The target is an enoyl-CoA hydratase, an enzyme that adds water across a double bond in acyl-CoA substrates. The site is a patch of helices and loops where aromatic side chains and prolines lie among polar and charged groups. A 78-residue minibinder meets it with strands and the loops between them.

Target sequence: MGSIIQGIDGAKALAGQDWGTSNWVEVTQEQVNTFADATGDHQWIHVDVEKAKSGPFGGPIAHGFLTLSLIPVLFHDVVQVEGISMAVNYGLNKVRFPAPVPVGSKLRAQIKNLTVEDVTGGVQVVNQVTIEREGGTKPVCVAEFISRYFA

Starting binder: QTVAERLDGKTRIFKTLDEIIAFMKSVGFRLLSMQEHPEDGRTLMKYRSDDGEYVNVYVLDDEENGTLRAWFEAVDSQ

Predicted starting complex, target first:
Amino acid sequence: MGSIIQGIDGAKALAGQDWGTSNWVEVTQEQVNTFADATGDHQWIHVDVEKAKSGPFGGPIAHGFLTLSLIPVLFHDVVQVEGISMAVNYGLNKVRFPAPVPVGSKLRAQIKNLTVEDVTGGVQVVNQVTIEREGGTKPVCVAEFISRYFA
Amino acid sequence: QTVAERLDGKTRIFKTLDEIIAFMKSVGFRLLSMQEHPEDGRTLMKYRSDDGEYVNVYVLDDEENGTLRAWFEAVDSQ
């Protein structure tokens, strides 16, 4: 469940805390095929459903980078910062893919703040985004997501 | 039926990557390359025999059991 953060000071007040958990989203074969077309990564483990059923995963899996690419949507489902002039999806630090994502999985993100540091005209926020799948025992993606917010 | 054809689509369990390499060597294949693809949930090893056969090995880590699951794919080229 997300919350509204009031300005730079609001972000600083929540430093080091859990910022919330997103809703579930489903990863469909259609999304995976579209991602394959967009990126050129048509490996059979993602797009050849019949071969993938007899393959090493027992079915098709989503690209790990598709999962990573969901971070902005999952993040904004949790985090809304108001009273600022600009928000920037500035980058990433560490990214890990501890477990694969079977096509058809439901995913959600848990957001934990690691740091809130001053930059000229605003703050840089580093949040750990842990993406889990429904019914899984390991996260499917763990990323340090860097946002900048300017007054 | 070639060695590559006998391996194709099969799964074997190993303890370590070195055991996989040793097994492949015992059946006439040498390692050409190995690349970890955690974003795709596996390591990909590529092998070639002196007879010009190629085998890909998809290696999945089973951390709960402390083992590696190797799935073999005969391919036409590297």

All structures and outcomes here come from computation, with no experimental measurement. Each trial changes the binder and is compared with the best version so far, the working design.

## Trial 1

P38L+E39Q+L60F+E73S alters both loop and strand positions. Binder P38 grazes target F97, while E39 rests on F65 and F97 and makes a backbone hydrogen bond with G64. On the strands, L60 lies against target P56 and F57, and E73 has a hydrogen bond to W44 and a salt bridge to K51.

The set is predicted to weaken binding greatly. The model finds no reliable pose, so there are no new contacts to read, and no single change can be blamed.

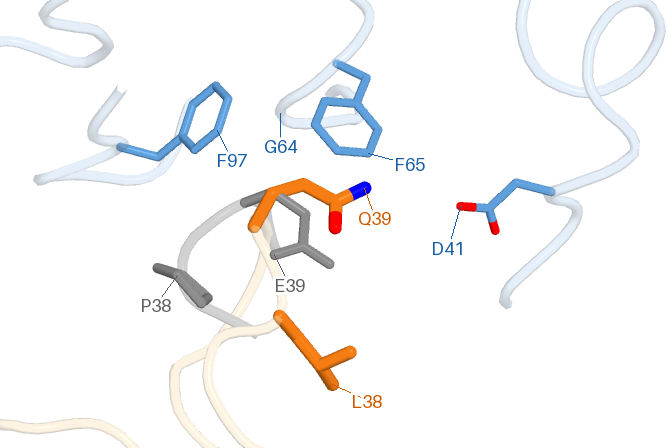
E39Q and P38L near target D41, G64, F65 and F97, with old side chains gray, new ones orange and target residues blue. Here and below, any dashes link polar atoms that lie close in one sampled model; the text goes by what most predictions agree on, which may be fewer bonds.

## Trial 2

Next is E39Q+D40H+Y58L+E63D. Binder D40 hydrogen bonds to target Q43 and H46 and touches I45, but sits near the similarly charged D41. Binder Y58 lies on target W44 and P56, hydrogen bonding to W44, and E63 forms a salt bridge with K138.

This variant is far less likely to bind, by the model, and its placement is uncertain. Any relief of charge repulsion may be outweighed by disturbing so many contacts.

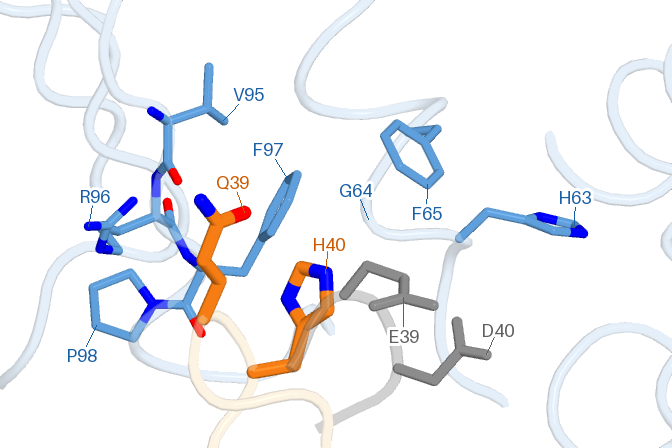
D40H and E39Q laid onto the earlier pose, near target H63, G64, F65 and F97.

## Trial 3

L60F alone puts an aromatic ring in place of the leucine against target P56 and F57. It is expected to hurt. No dependable pose emerges, but one plausible reading is that the larger, stiffer side chain fits this spot poorly.

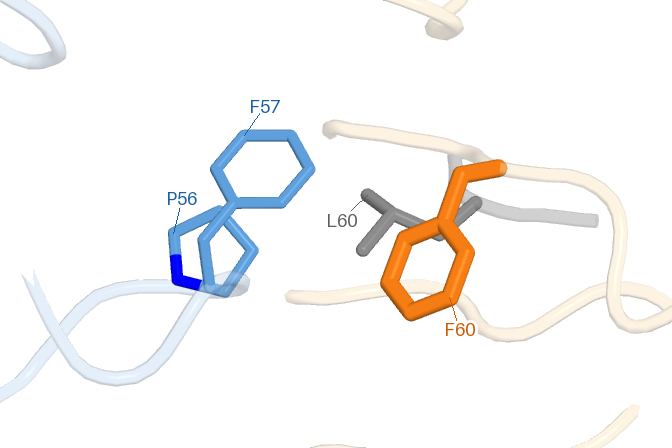
L60F beside target P56 and F57.

## Trial 4

D40K+L60I+E64D+E73Q reverses the charge near target D41, reshapes the side chain on P56 and F57, and neutralizes the partner of K51. Binder E64 only brushes target T137.

The combination is predicted to be damaging, and the complex cannot be modelled with confidence. Lysine might seem a natural neighbor for target D41, but it cannot accept hydrogen bonds as aspartate does. Its own effect is not separable here.

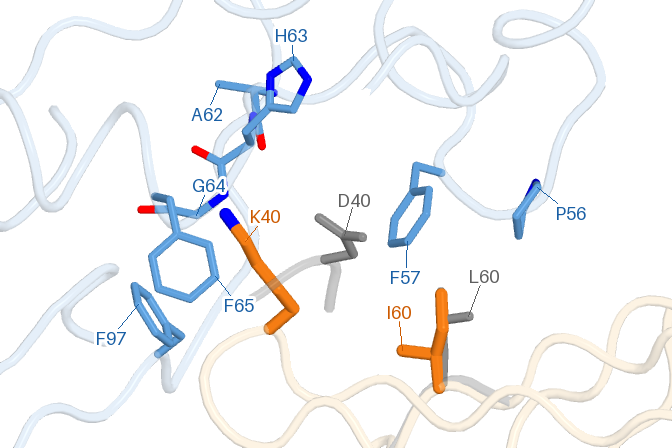
D40K and L60I laid onto the earlier pose, near target P56, F57, H63, G64 and F65.

## Trial 5

P38N+E39Y+D40E+E63Q rewrites the loop facing target F65, F97, Q43 and H46, and removes the charge paired with K138. The model expects this to hurt badly and offers no trustworthy pose. D40E keeps its charge but adds length, which could matter in a tight loop, though any of the changes may contribute.

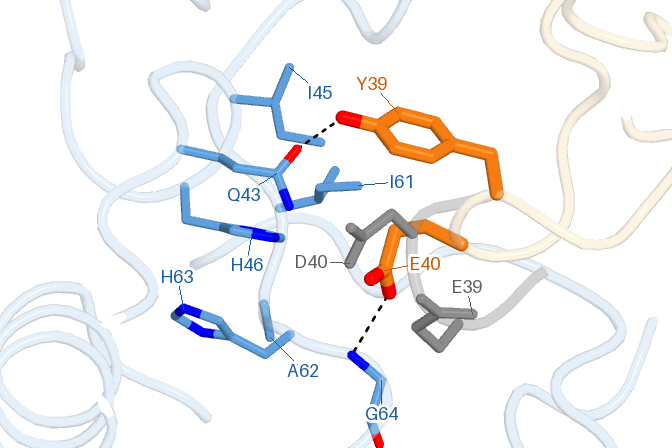
D40E and E39Y near target Q43, I45, H46, H63 and G64.

## Trial 6

E39G+D40H+G41S+E73K replaces the loop acids by target F65 and H46, along with the acid paired with K51. Binder G41 makes only faint contact with target F57.

Binding is predicted to weaken sharply, with no settled pose. Glycine has no side chain to lay on the phenylalanines, and lysine at 73 would face another positive charge, so both are plausible liabilities.

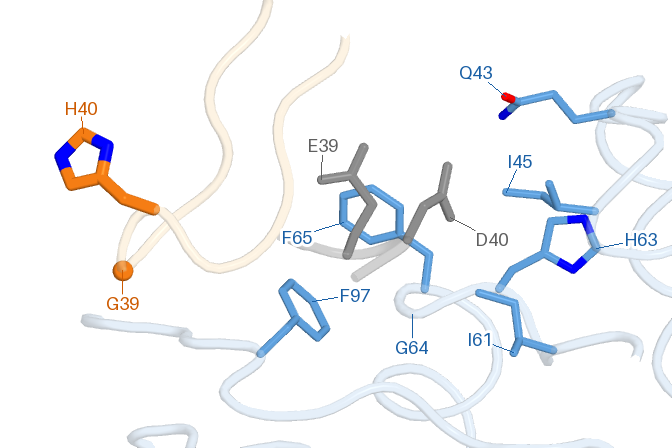
D40H and E39G laid onto the earlier pose, near target Q43, I45, G64, F65 and F97.

## Trial 7

E39K changes only the residue that meets target G64, F65 and F97. It is predicted to be highly damaging. The pose is again unreliable, but this time the loss belongs to one position. Lysine also has a long stem available for packing, which suggests that the end group or its charge matters.

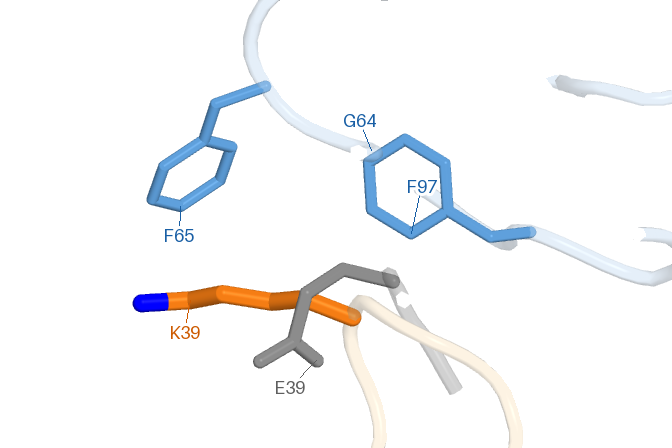
E39K beside target G64, F65 and F97.

## Trial 8

R42L replaces a strand arginine that hydrogen bonds to target Q43 and leans on F57. The change is predicted to strengthen binding, and it enters the working design.

Leucine keeps the F57 contact and gives up the hydrogen bond. The neighboring loop also adjusts, with binder D40 taking over from E39 in bonding to the backbone of target G64. An uncharged side chain probably suits the surface of F57 better.

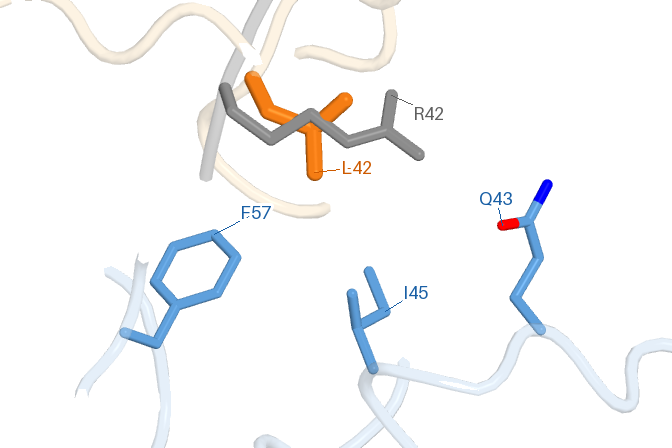
R42L with target Q43, I45 and F57.

## Trial 9

Y58W enlarges the ring that rests on target W44 and P56 and hydrogen bonds to W44. By the model, the variant is less likely to bind, so tyrosine stays.

Tryptophan extends the packing to target Q43 and I45, and binder E39 recovers its backbone bond with G64, but the hydrogen bond to W44 disappears. In this setting, the broader contact apparently does not repay that loss.

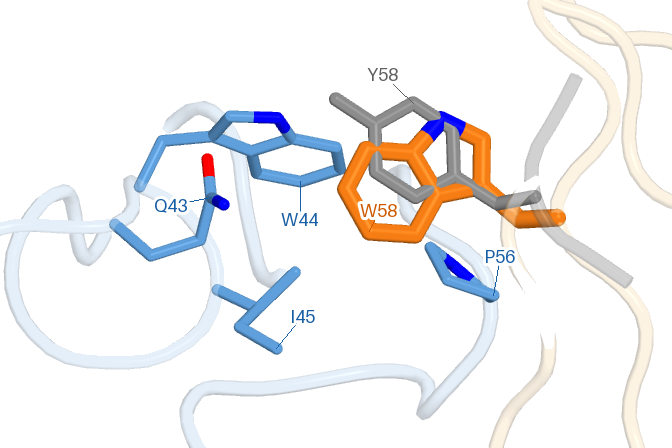
Y58W with target Q43, W44, I45 and P56.

## Trial 10

P38V+E39Q+G41L changes the residue lying on target G64, F65 and F97, plus two that skim F97 and F57. Together they are expected to hurt.

V38 remains marginal, Q39 keeps the phenylalanines but loses G64, and L41 reaches target P98, A99 and P100. Binder D40 also sits close to the negative charge of target D41. The cost may lie in the altered loop, though the contacts do not settle it.

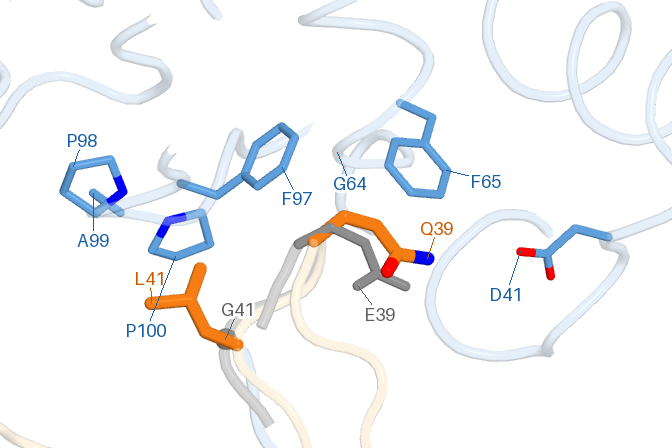
E39Q and G41L with target D41, G64, F65, F97 and P98 to P100.

## Trial 11

L42Y+Y58W+R69K changes the leucine on target F57, the tyrosine on W44 and P56, and an arginine that hydrogen bonds to the P56 backbone. This set is predicted to strengthen binding greatly, and all three changes carry forward.

Y42 covers both target I45 and F57, while binder D40 leaves I45. W58 spans target Q43, W44, I45 and P56, and K69 preserves the backbone bond. Since Y58W alone was unfavorable, either its value depends on its neighbors or the other changes outweigh it. The two rings may form a better joint surface around I45.

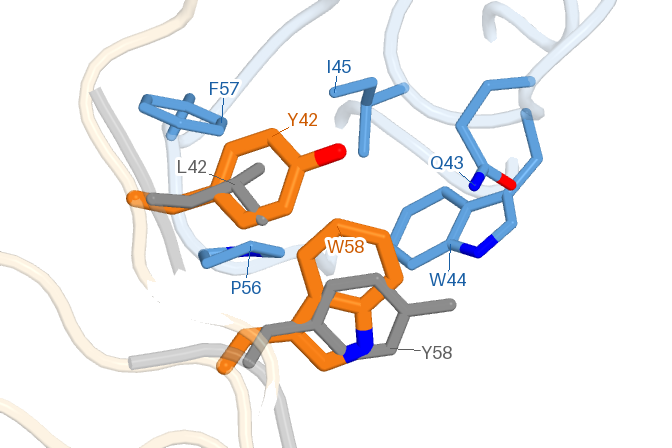
Y58W and L42Y with target Q43, W44, I45, P56 and F57.

## Trial 12

P38M replaces the loop proline at the fringe of target F97. The prediction is weaker binding. Methionine makes just as little contact, so the interface does not explain the result. Proline may help by holding the loop in shape.

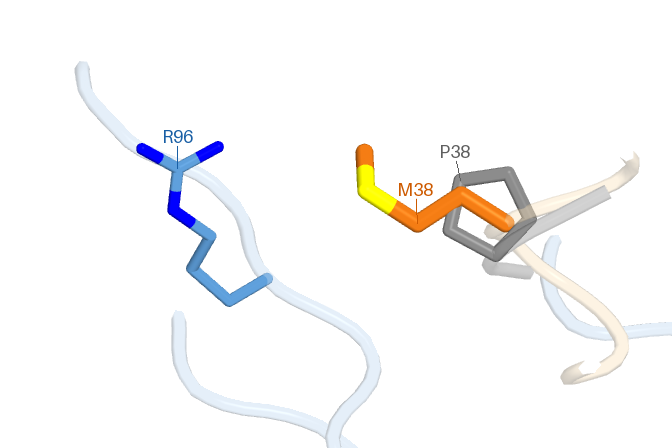
P38M near target R96.

## Trial 13

G41L+L60F+K69F+W71H alters the side facing target P56 and F57, including the lysine bonded to the P56 backbone. Binder W71 lies over target W44, S54, G55 and P56 and hydrogen bonds to the S54 backbone. The set is expected to hurt severely.

L41 reaches target F57, A99 and P100, and F60 spreads onto W44 and I45. F69 touches P56 without a hydrogen bond, and H71 moves to W44 and K51, bonding to the latter. Meanwhile, binder Y42 loses F57, and W58 loses I45 and P56. The added bulk seems to displace existing packing.

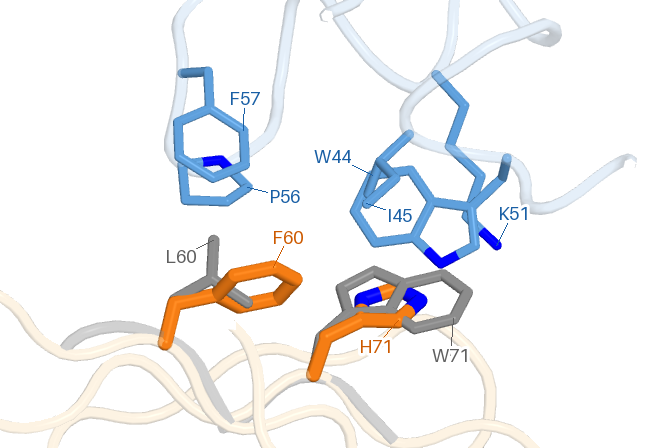
W71H and L60F, with the old binder laid onto the new pose, near target W44, I45, K51, P56 and F57.

## Trial 14

E39H+E63D+E73S changes the glutamates on target G64, F65 and F97, on K138, and on W44 and K51. The resulting design is much less likely to bind, by the model.

H39 keeps the phenylalanines but loses G64, and D63 retains its salt bridge. S73 makes no lasting contact, and binder W58 slips off target Q43. Losing the links to W44 and K51 is a likely cost, although position 39 may share the blame.

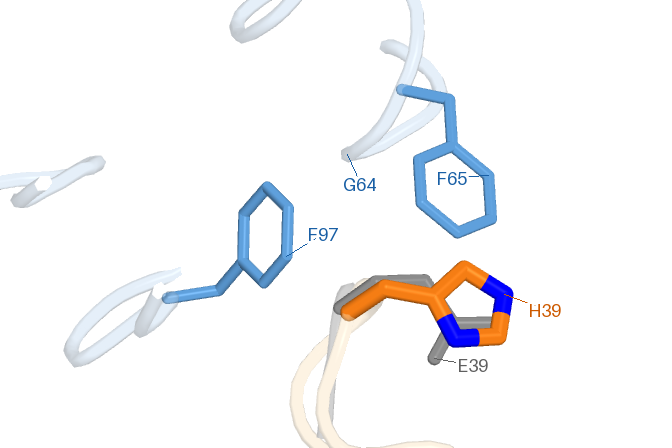
E39H beside target G64, F65 and F97.

## Trial 15

In V3I+D8N+G41N+W71Y, binder V3 and D8 have no stable target contact. G41 brushes target F57, and W71 covers W44 and S54 to P56. The combination is predicted to be advantageous and becomes the working design.

I3 and N8 stay clear of the target. N41 hydrogen bonds to the backbone of target F97 and rests on A99 and P100, while Y71 keeps W44, G55 and P56 but gives up S54. The new backbone bond is an appealing explanation, though none of these changes is tested alone.

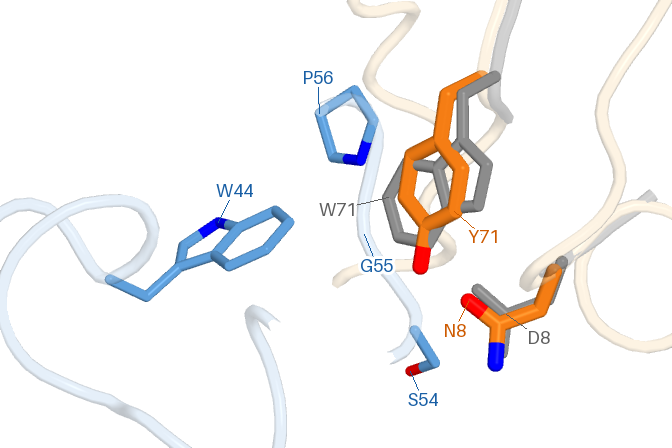
W71Y and D8N, with target W44, S54, G55 and P56.

## Trial 16

P38I+L60I+Y71Q replaces the proline near target F97, the leucine on P56 and F57, and the tyrosine on W44, G55 and P56. It is predicted to weaken binding, so the working design stands.

I38 and I60 make much the same contacts as their predecessors. Q71 gains a hydrogen bond to the target S54 backbone but loses W44. Giving up aromatic packing may be the cost, as may losing the loop proline.

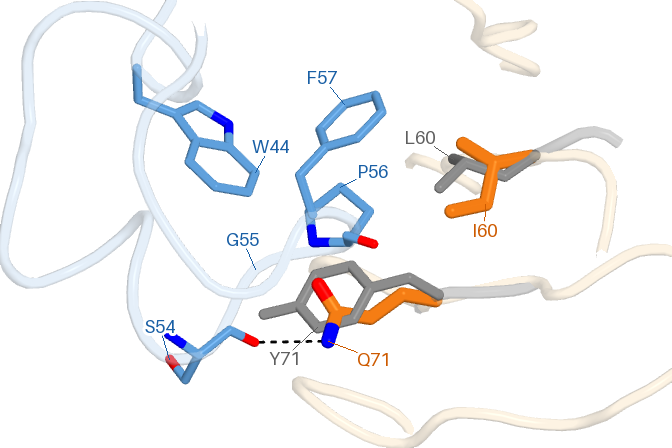
Y71Q and L60I with target W44, S54, G55, P56 and F57.

## The final design and the target's preferences

The best design comes from trial 15 and carries V3I+D8N+G41N+R42Y+Y58W+R69K+W71Y relative to the start. It is predicted to bind far better than the starting binder, with a confidently modelled interface.

Final binder: QTIAERLNGKTRIFKTLDEIIAFMKSVGFRLLSMQEHPEDNYTLMKYRSDDGEYVNVWVLDDEENGTLKAYFEAVDSQ

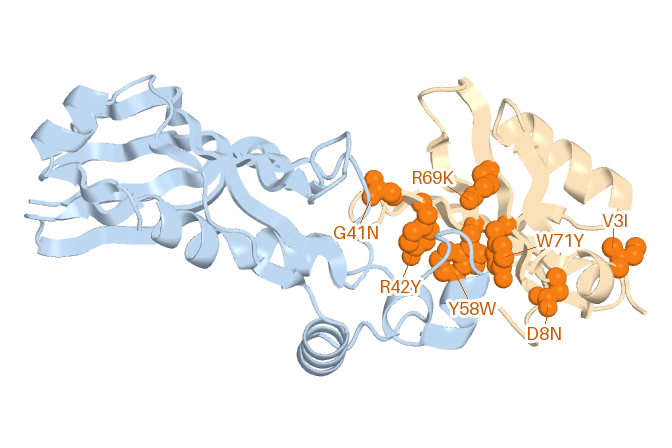
The final complex, with the target pale blue, the binder pale orange and side chains that differ from the start as orange spheres.

The predictions favor covering target W44, I45, P56 and F57 with aromatic rings at binder positions 42, 58 and 71 and a leucine at 60. Tryptophan at 58 is favored only in company with Y42 and K69.

Around that core, they favor polar side chains with defined partners: binder E73 for target W44 and K51, an acid at 63 for K138, and lysine or arginine at 69 for the P56 backbone. On the other flank, binder N41 meets the target F97 backbone, E39 lies on F65 and F97, and D40 bonds to H46 and G64 despite the nearby D41.

The clearest things to avoid, each unfavorable alone in the model, are lysine at 39, phenylalanine at 60 and methionine at 38. Every variant that replaces binder P38, E39, D40, L60, E63 or E73 fares worse, though mostly alongside other changes, so the predictions favor leaving those residues in place.